# Nanobody mutants against an SRPBCC family protein

Target, an SRPBCC family protein from a BD1-7 clade bacterium: MAKTLYPYKTVGLDYFERAPFSVTVTQSMQCSMPALVESLAGDESWLTWAKGLRAITWHNKTPDMIGSTRRVEMVGNDIVEETFFHWDPTGRIAFYVTEGSLKPVNVFAENYAFKQVDVQTIELEWTVAIEASGVAGFMMKLFKPVMKMMFQGWLKNLKKQMENA

Starting nanobody (VHH): QVQLVESGGGLVQAGGSLRLSCAASRSTLINMYLGWYRQAPGKQRELVADINMFGVTDYADSVKGRFTIARDNAKNTAYLQMNSLKPEDTAVYYCNAIDFIRPGIELWGQGTQVTVSS

Predicted starting complex, target first:
Amino acid sequence: MAKTLYPYKTVGLDYFERAPFSVTVTQSMQCSMPALVESLAGDESWLTWAKGLRAITWHNKTPDMIGSTRRVEMVGNDIVEETFFHWDPTGRIAFYVTEGSLKPVNVFAENYAFKQVDVQTIELEWTVAIEASGVAGFMMKLFKPVMKMMFQGWLKNLKKQMENA
Amino acid sequence: QVQLVESGGGLVQAGGSLRLSCAASRSTLINMYLGWYRQAPGKQRELVADINMFGVTDYADSVKGRFTIARDNAKNTAYLQMNSLKPEDTAVYYCNAIDFIRPGIELWGQGTQVTVSS
Repeated sequence: MAKTLYPYKTVGLDYFERAPFSVTVTQSMQCSMPALVESLAGDESWLTWAKGLRAITWHNKTPDMIGSTRRVEMVGNDIVEETFFHWDPTGRIAFYVTEGSLKPVNVFAENYAFKQVDVQTIELEWTVAIEASGVAGFMMKLFKPVMKMMFQGWLKNLKKQMENA
Repeated sequence: QVQLVESGGGLVQAGGSLRLSCAASRSTLINMYLGWYRQAPGKQRELVADINMFGVTDYADSVKGRFTIARDNAKNTAYLQMNSLKPEDTAVYYCNAIDFIRPGIELWGQGTQVTVSS
């Protein structure tokens, strides 16, 4: 079954402060900032650490990555179309979903904030922000601890990937 | 080693109903993605209905309004209630479950035949 894609609302960086639902997880890792940024610009790295993803297809990559778009196919057959709207290699990368198969969702966006905390160590803060209507919105709030555990596990995979590279 | 087992298939006349069940032998289905797929002879396997870990259900257009997916956590069982069956619903039906917390745990059943006579 090819899932139907529905349009989602696009947002700016301020959304991560006002989103009705968000999950934030943080992970320290011993790697360079350029190495992390290069990993986030690719596709094989994402599929290795983010175990909920099955395939990534970039439609385009712009020179500064702003306006770059990709299709992401998830385990469980959900599909999203992502647009990177912020790309600062020194501290912040963000995207929103423009279309997705998650029917009750109206907004879906992610923020990756990172900083150098000592000579060899960066701290990455990953926020997933979602707005969903009705029962689905309520159920997501109930499942937040499970989602947080899942995303934290994926960031630990990223840490292992970056530290073994 | 962990397997899903479907049951409840069989022969039914058009307009009739069947309820498929899906049980796990050595694992819990609680908080897992659950999906029902079907494959008619000579066709690709297609997703019929699913319920994600948040309880959000979705259905193929061809079955919407006729089929209902449900989860019974007390019995550790997933169900597909199929009403108003049509000959084009004839297929082998498969249950699928995915644990997003422990990546790499995806379970499939062997399938159960549903045959709808005209």

The site combined a hydrophobic helical surface on the target (including Met140, Phe143, Val146, Met147 and Met150) with a more polar region around Lys3 and the stretch from Val75 to Asp78. Nanobody residues are numbered sequentially, not by an antibody scheme.

All structures and effects on binding were computed from predicted complexes, not measured. Each mutant was built on, and compared with, the best design so far, called the template.

## 1. Y33F/I98R/I101Y

In the starting nanobody, Tyr33 (CDR1) lay against target Gly76 and hydrogen-bonded to Asn77, while CDR3's Ile98 and Ile101 touched target Val75 and Val146, respectively. The mutant looked like a worse binder than the template in the prediction. It could not be placed reliably on the target. Losing a hydroxyl, putting a charge beside valine or enlarging residue 101 could each have contributed.

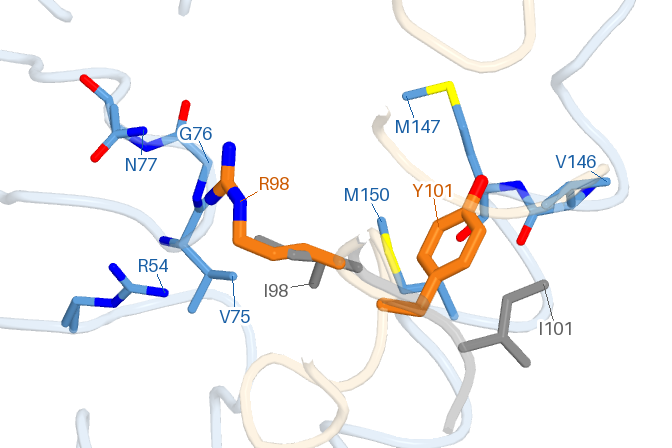
I101Y and I98R laid onto the earlier pose near target Val75 and Val146, with old side chains gray, new ones orange and target residues blue. The close-ups each come from a single predicted structure, whose polar contacts are dashed; a bond that most other predictions lack is treated as absent in the text.

## 2. Y33H/D58E/F100V

Besides Tyr33, this mutant replaced Asp58 (CDR2), which formed a salt bridge with target Lys3, and Phe100 (CDR3), which rested on target Val75 and Met150. The computed consequence was a loss in binding. Again no dependable pose emerged. Valine may have been too small to replace the phenyl ring, but the mutations were not separated.

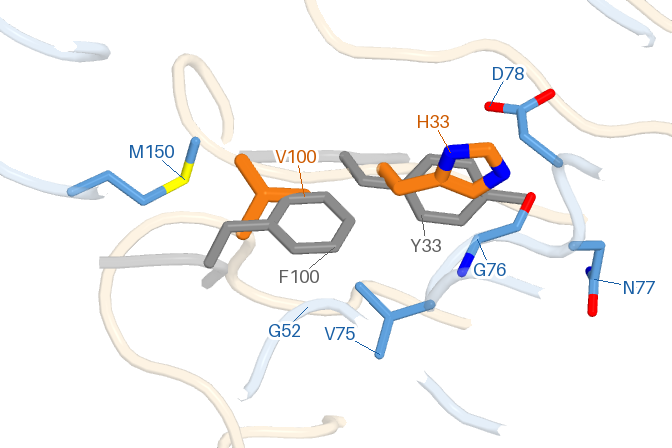
F100V and Y33H with target Val75, Gly76, Asn77 and Met150.

## 3. Y33K

Here only Tyr33, the neighbor of target Gly76 and Asn77, was replaced. The mutant was predicted to bind more strongly and became the template. Lys33 kept the packing on Gly76, hydrogen-bonded to its backbone and formed a salt bridge with target Asp78. These interactions probably outweighed the like charge of nearby target Lys3.

The pose also shifted. Nanobody Asn52 gained a hydrogen bond to the backbone of target Lys103, Met53 reached Phe143, and Phe54 traded Met147 for Pro104. Nanobody Val56 left Pro104, and Phe100 left Val75.

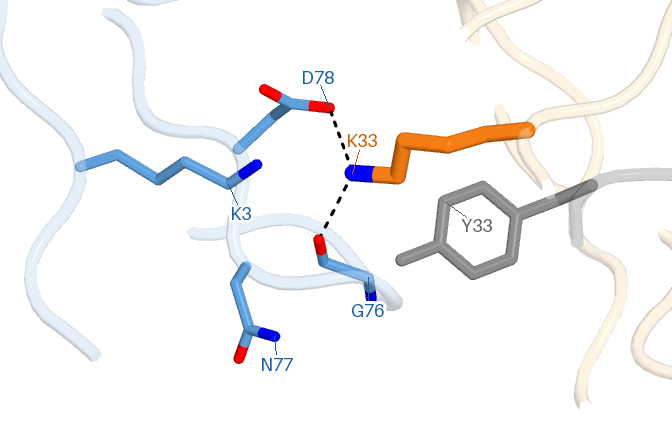
Y33K with target Lys3, Gly76, Asn77 and Asp78.

## 4. M53L/Y59L

In CDR2, Met53 touched target Phe143, and Tyr59 only grazed target Met1. Judged against the template, the pair diminished predicted binding. Leu53 still met Phe143, while Leu59 had no lasting contact. The pose moved and nanobody Lys33 lost its packing on target Gly76, so the cost may have been indirect.

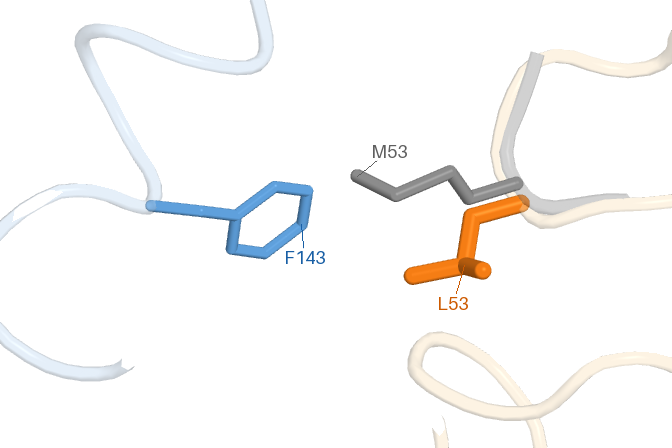
M53L beside target Phe143.

## 5. I30R

Ile30 of CDR1 sat against target Phe143. With arginine there, the mutant was expected to fall short of the template. Arg30 made no persistent contact, suggesting that a long, charged side chain preferred solvent to this hydrophobic surface.

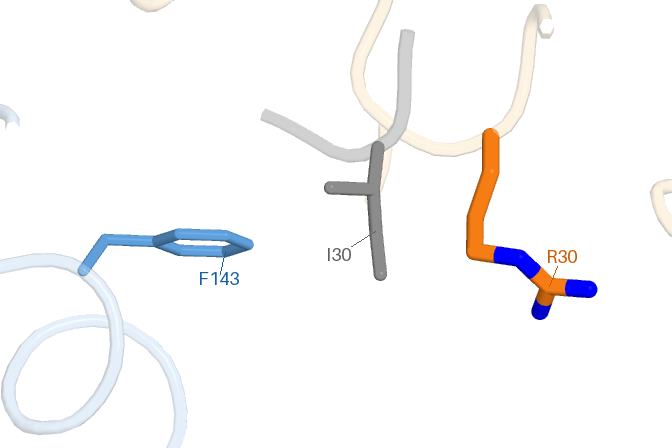
I30R beside target Phe143.

## 6. F54I/F100L/P103I

Nanobody Phe54 lay among target Pro104, Ala136, Met139 and Met140, and Phe100 touched target Leu102. Nanobody Pro103 packed against target Gly52 and Val75, with a backbone hydrogen bond to Gly52. The mutant was a far weaker binder in the model. No trustworthy pose was found. Removing two aromatic rings and a loop-stiffening proline together probably cost both packing and shape.

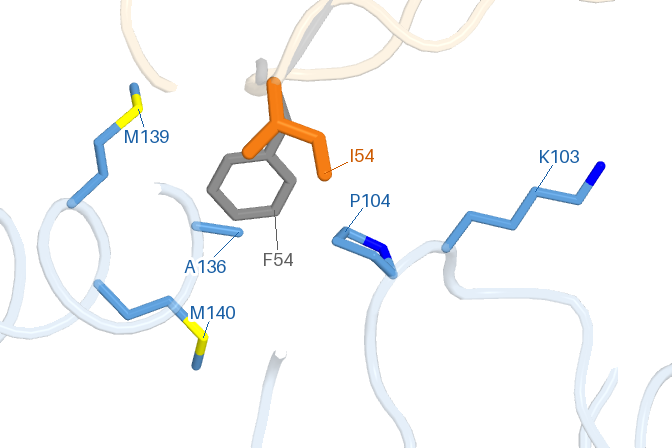
F54I laid onto the earlier pose among target Pro104, Ala136, Met139 and Met140.

## 7. V56I/D58Y

In CDR2, Val56 touched target Lys103, and Asp58 paired with target Lys3. This mutant looked like a far better binder in the prediction and became the template, keeping Y33K. Ile56 nestled against target Leu102, Pro104 and Ala136, while Tyr58 packed against Lys3.

In the shifted pose, nanobody Asn31 and Met53 reached target Val146. Phe54 moved from Pro104 and Ala136 onto Phe143, and Asn52 lost its bond to Lys103. Broader nonpolar packing apparently more than repaid the lost salt bridge, though neither mutation was tested alone.

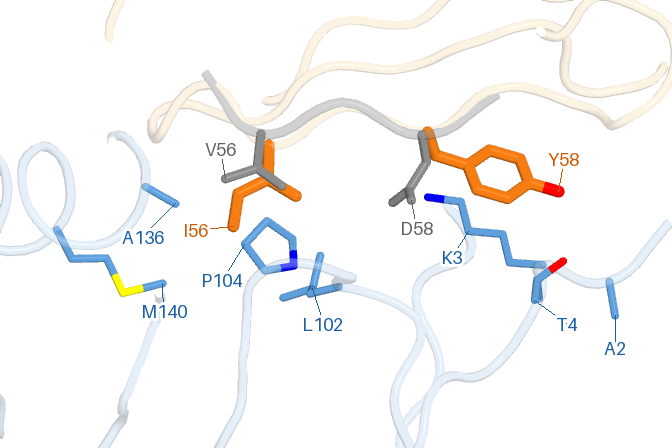
V56I/D58Y, with the old binder laid onto the new pose, near target Lys3, Leu102, Pro104 and Ala136.

## 8. M53I/R102G/G104L

Nanobody Met53 now touched target Phe143 and Val146, whereas CDR3's Arg102 and Gly104 had no stable partners. The computed effect was a gain in binding, and all three mutations were carried into the template. Ile53 kept only Phe143, and Gly102 made no lasting contact. Leu104 packed against target Lys51 and Val75, and framework Leu47 moved from target Lys3 to Asn77. The new leucine surface was a plausible source of the gain, but it was not isolated.

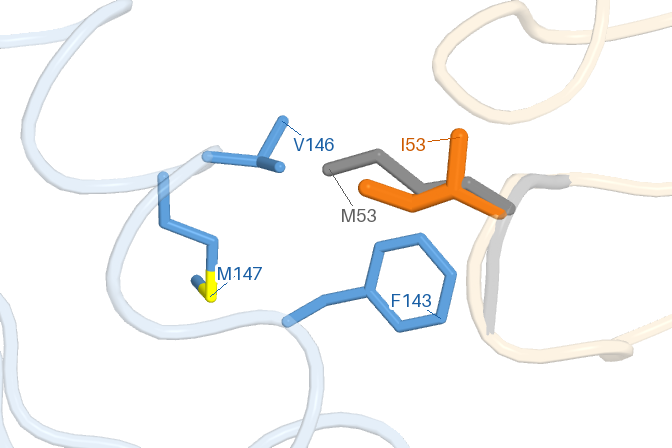
M53I with target Phe143, Val146 and Met147.

## 9. I105E

Ile105 of CDR3 had no regular contact with the target. The mutant was predicted to bind about as strongly as the template, which was retained. Glu105 also stayed clear of the target, which probably explained why a charge was tolerated.

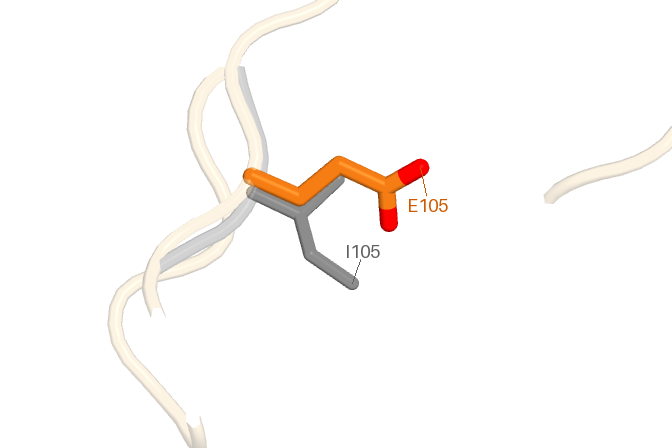
I105E, with no target residue close enough to be drawn.

## 10. N31I

Asn31 of CDR1 lay against target Val146. Relative to the template, isoleucine reduced predicted binding. Despite being more hydrophobic, Ile31 did not hold the contact. Nanobody Ile30 reached Val146 instead, Phe100 gained target Trp154, and Leu47 left Asn77. Asparagine may have supported a local loop shape that a β-branched residue could not.

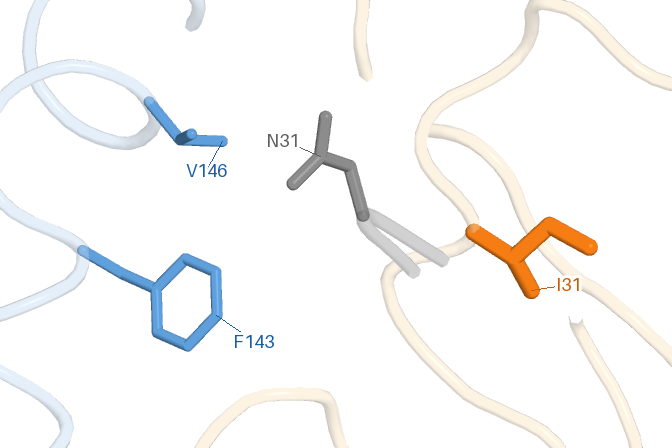
N31I with target Phe143 and Val146.

## 11. I30T/N31I/G55F

Nanobody Ile30 and Asn31 touched target Phe143 and Val146, respectively, while Gly55 (CDR2) had no steady partner. The mutant was expected to bind less well than the template. Phe55 reached target Val135 and Met139, but both mutated CDR1 residues disengaged. Nanobody Phe54 lost Phe143, Phe100 exchanged Val75 for Trp154, and Leu47 left Asn77. New contacts from Ile98 to target Gly76 and from Ile105 to Lys51 evidently did not compensate. N31I, already unfavorable alone, may have accounted for the loss.

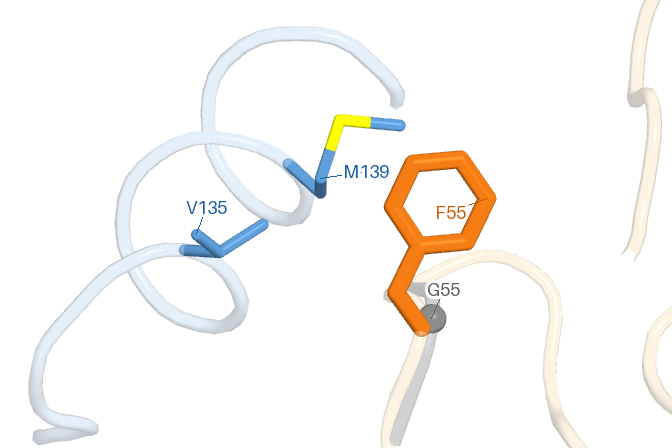
G55F with target Val135 and Met139.

## 12. I30T

This mutant changed only Ile30, the CDR1 neighbor of target Phe143. It was modelled as about as effective a binder as the template and was not adopted. Thr30 kept the contact that arginine had lost in mutant 5. A compact, β-branched side chain seemed sufficient, even with a hydroxyl.

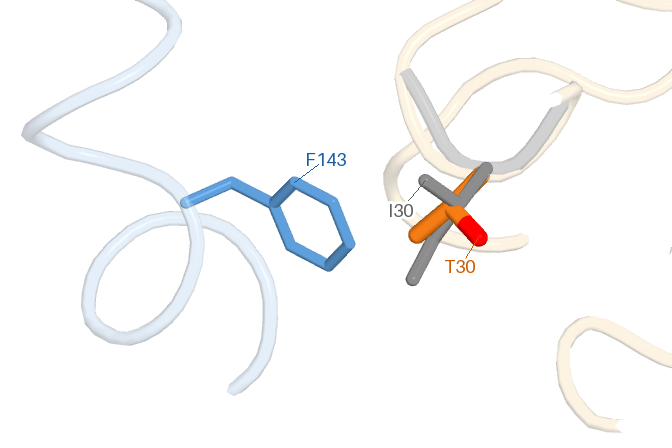
I30T beside target Phe143.

## 13. P103G/I105E

Neither Pro103 nor Ile105 of CDR3 consistently touched the target in this template. The mutant looked like a far worse binder in the prediction. The new residues made no lasting contacts either, yet nanobody Phe100 lost target Gly52 and Val75, and Leu47 lost Asn77. Since I105E alone had been neutral, suspicion fell on P103G or the combination. Exchanging rigid proline for flexible glycine probably loosened the loop that presented Phe100.

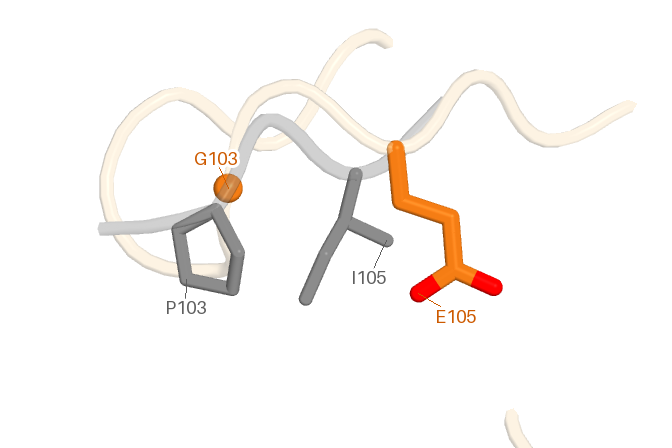
P103G/I105E, with no target residue close enough to be drawn.

## 14. N31I/P103G

Nanobody Asn31 rested on target Val146, and Pro103 had no steady partner. The computed result was a loss in binding. Neither new residue engaged the target. Phe100 again left target Gly52 and Val75, and Leu47 left Asn77, while Ile30 and Phe100 picked up Val146 and Ile98 gained Gly76. The drop was milder than in mutant 13, so the cost of glycine may have depended on the accompanying mutation.

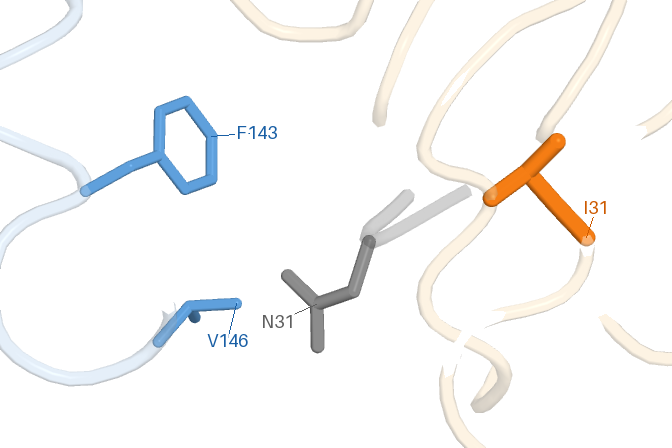
N31I in the double mutant, with target Phe143 and Val146.

## 15. M32Y

Met32 of CDR1 made no sustained contact with the target. The mutant was predicted to bind about as well as the template, which stayed unchanged. Tyr32 found no partner either. Nanobody Leu47 lost target Asn77, suggesting that this contact, also missing from several lower-ranked mutants, mattered little by itself.

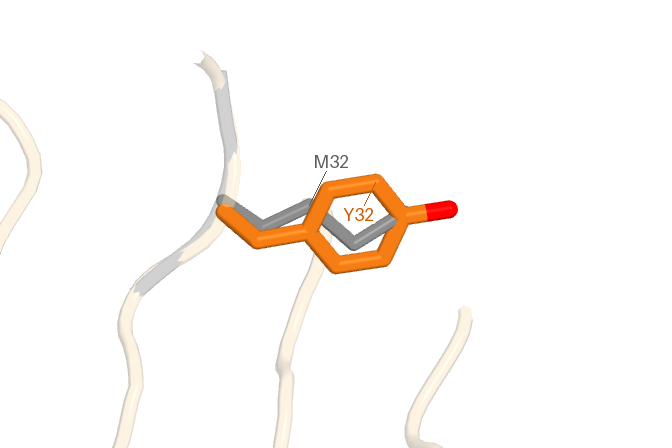
M32Y, with no target residue close enough to be drawn.

## 16. G55F/P103G/I105E

None of nanobody Gly55, Pro103 and Ile105 had a stable target contact. Against the template, the mutations greatly diminished predicted binding. Phe55 touched target Met139, while Gly103 and Glu105 remained unengaged. Phe100 lost target Gly52, and Leu104 slid from Val75 onto Gly52. As in mutant 13, CDR3 seemed to have been unsettled, and the added ring did not rescue it.

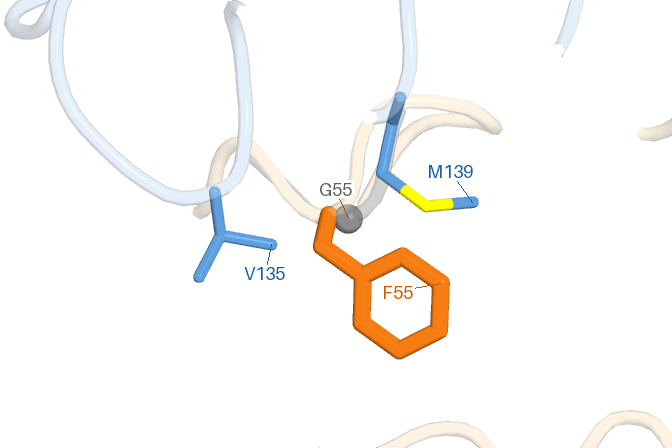
G55F in the triple mutant, with target Val135 and Met139.

## What the predictions favored

The best design was mutant 8, carrying Y33K/M53I/V56I/D58Y/R102G/G104L. Its interface was modelled with confidence, and it was predicted to bind far better than the starting nanobody.

Final sequence: QVQLVESGGGLVQAGGSLRLSCAASRSTLINMKLGWYRQAPGKQRELVADINIFGITYYADSVKGRFTIARDNAKNTAYLQMNSLKPEDTAVYYCNAIDFIGPLIELWGQGTQVTVSS

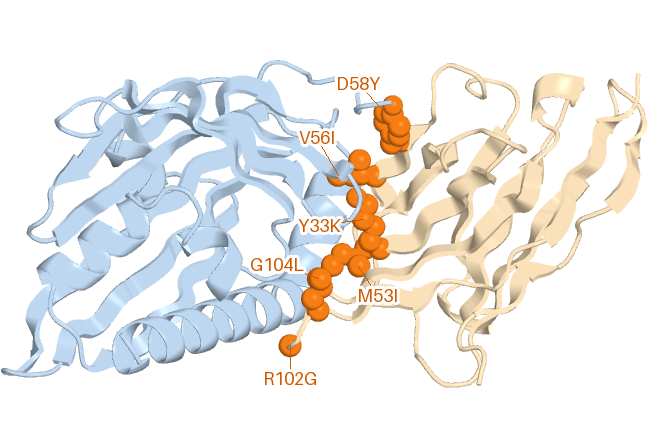
The final complex, with the target pale blue, the nanobody pale orange and side chains that differ from the start as orange spheres.

On the target's helical face, the predictions favored broad nonpolar coverage. Nanobody Phe54 spanned Met139, Met140, Phe143 and Met147, with Ile53 also on Phe143 and Ile56 on Leu102, Pro104 and Ala136. Position 30 accepted isoleucine or threonine, and Asn31 suited target Val146 better than isoleucine did. In CDR3, hydrophobic Ile98, Phe100 and Leu104 gathered around target Val75, while Ile101 covered Val146 and Met149.

In the polar region, they favored lysine at nanobody position 33, reaching target Asp78 and the Gly76 backbone. Nanobody Tyr37 hydrogen-bonded to Asn77, and Asp50 paired with Lys3, against which Tyr58 packed.

The models argued against arginine at nanobody position 30, isoleucine at 31, and combinations that removed Phe54, Phe100 or Pro103, although those three were never changed alone. Single changes at 32 and 105 made little difference. Proline at 103 appeared worth keeping even without a target contact, probably because it held CDR3 in shape.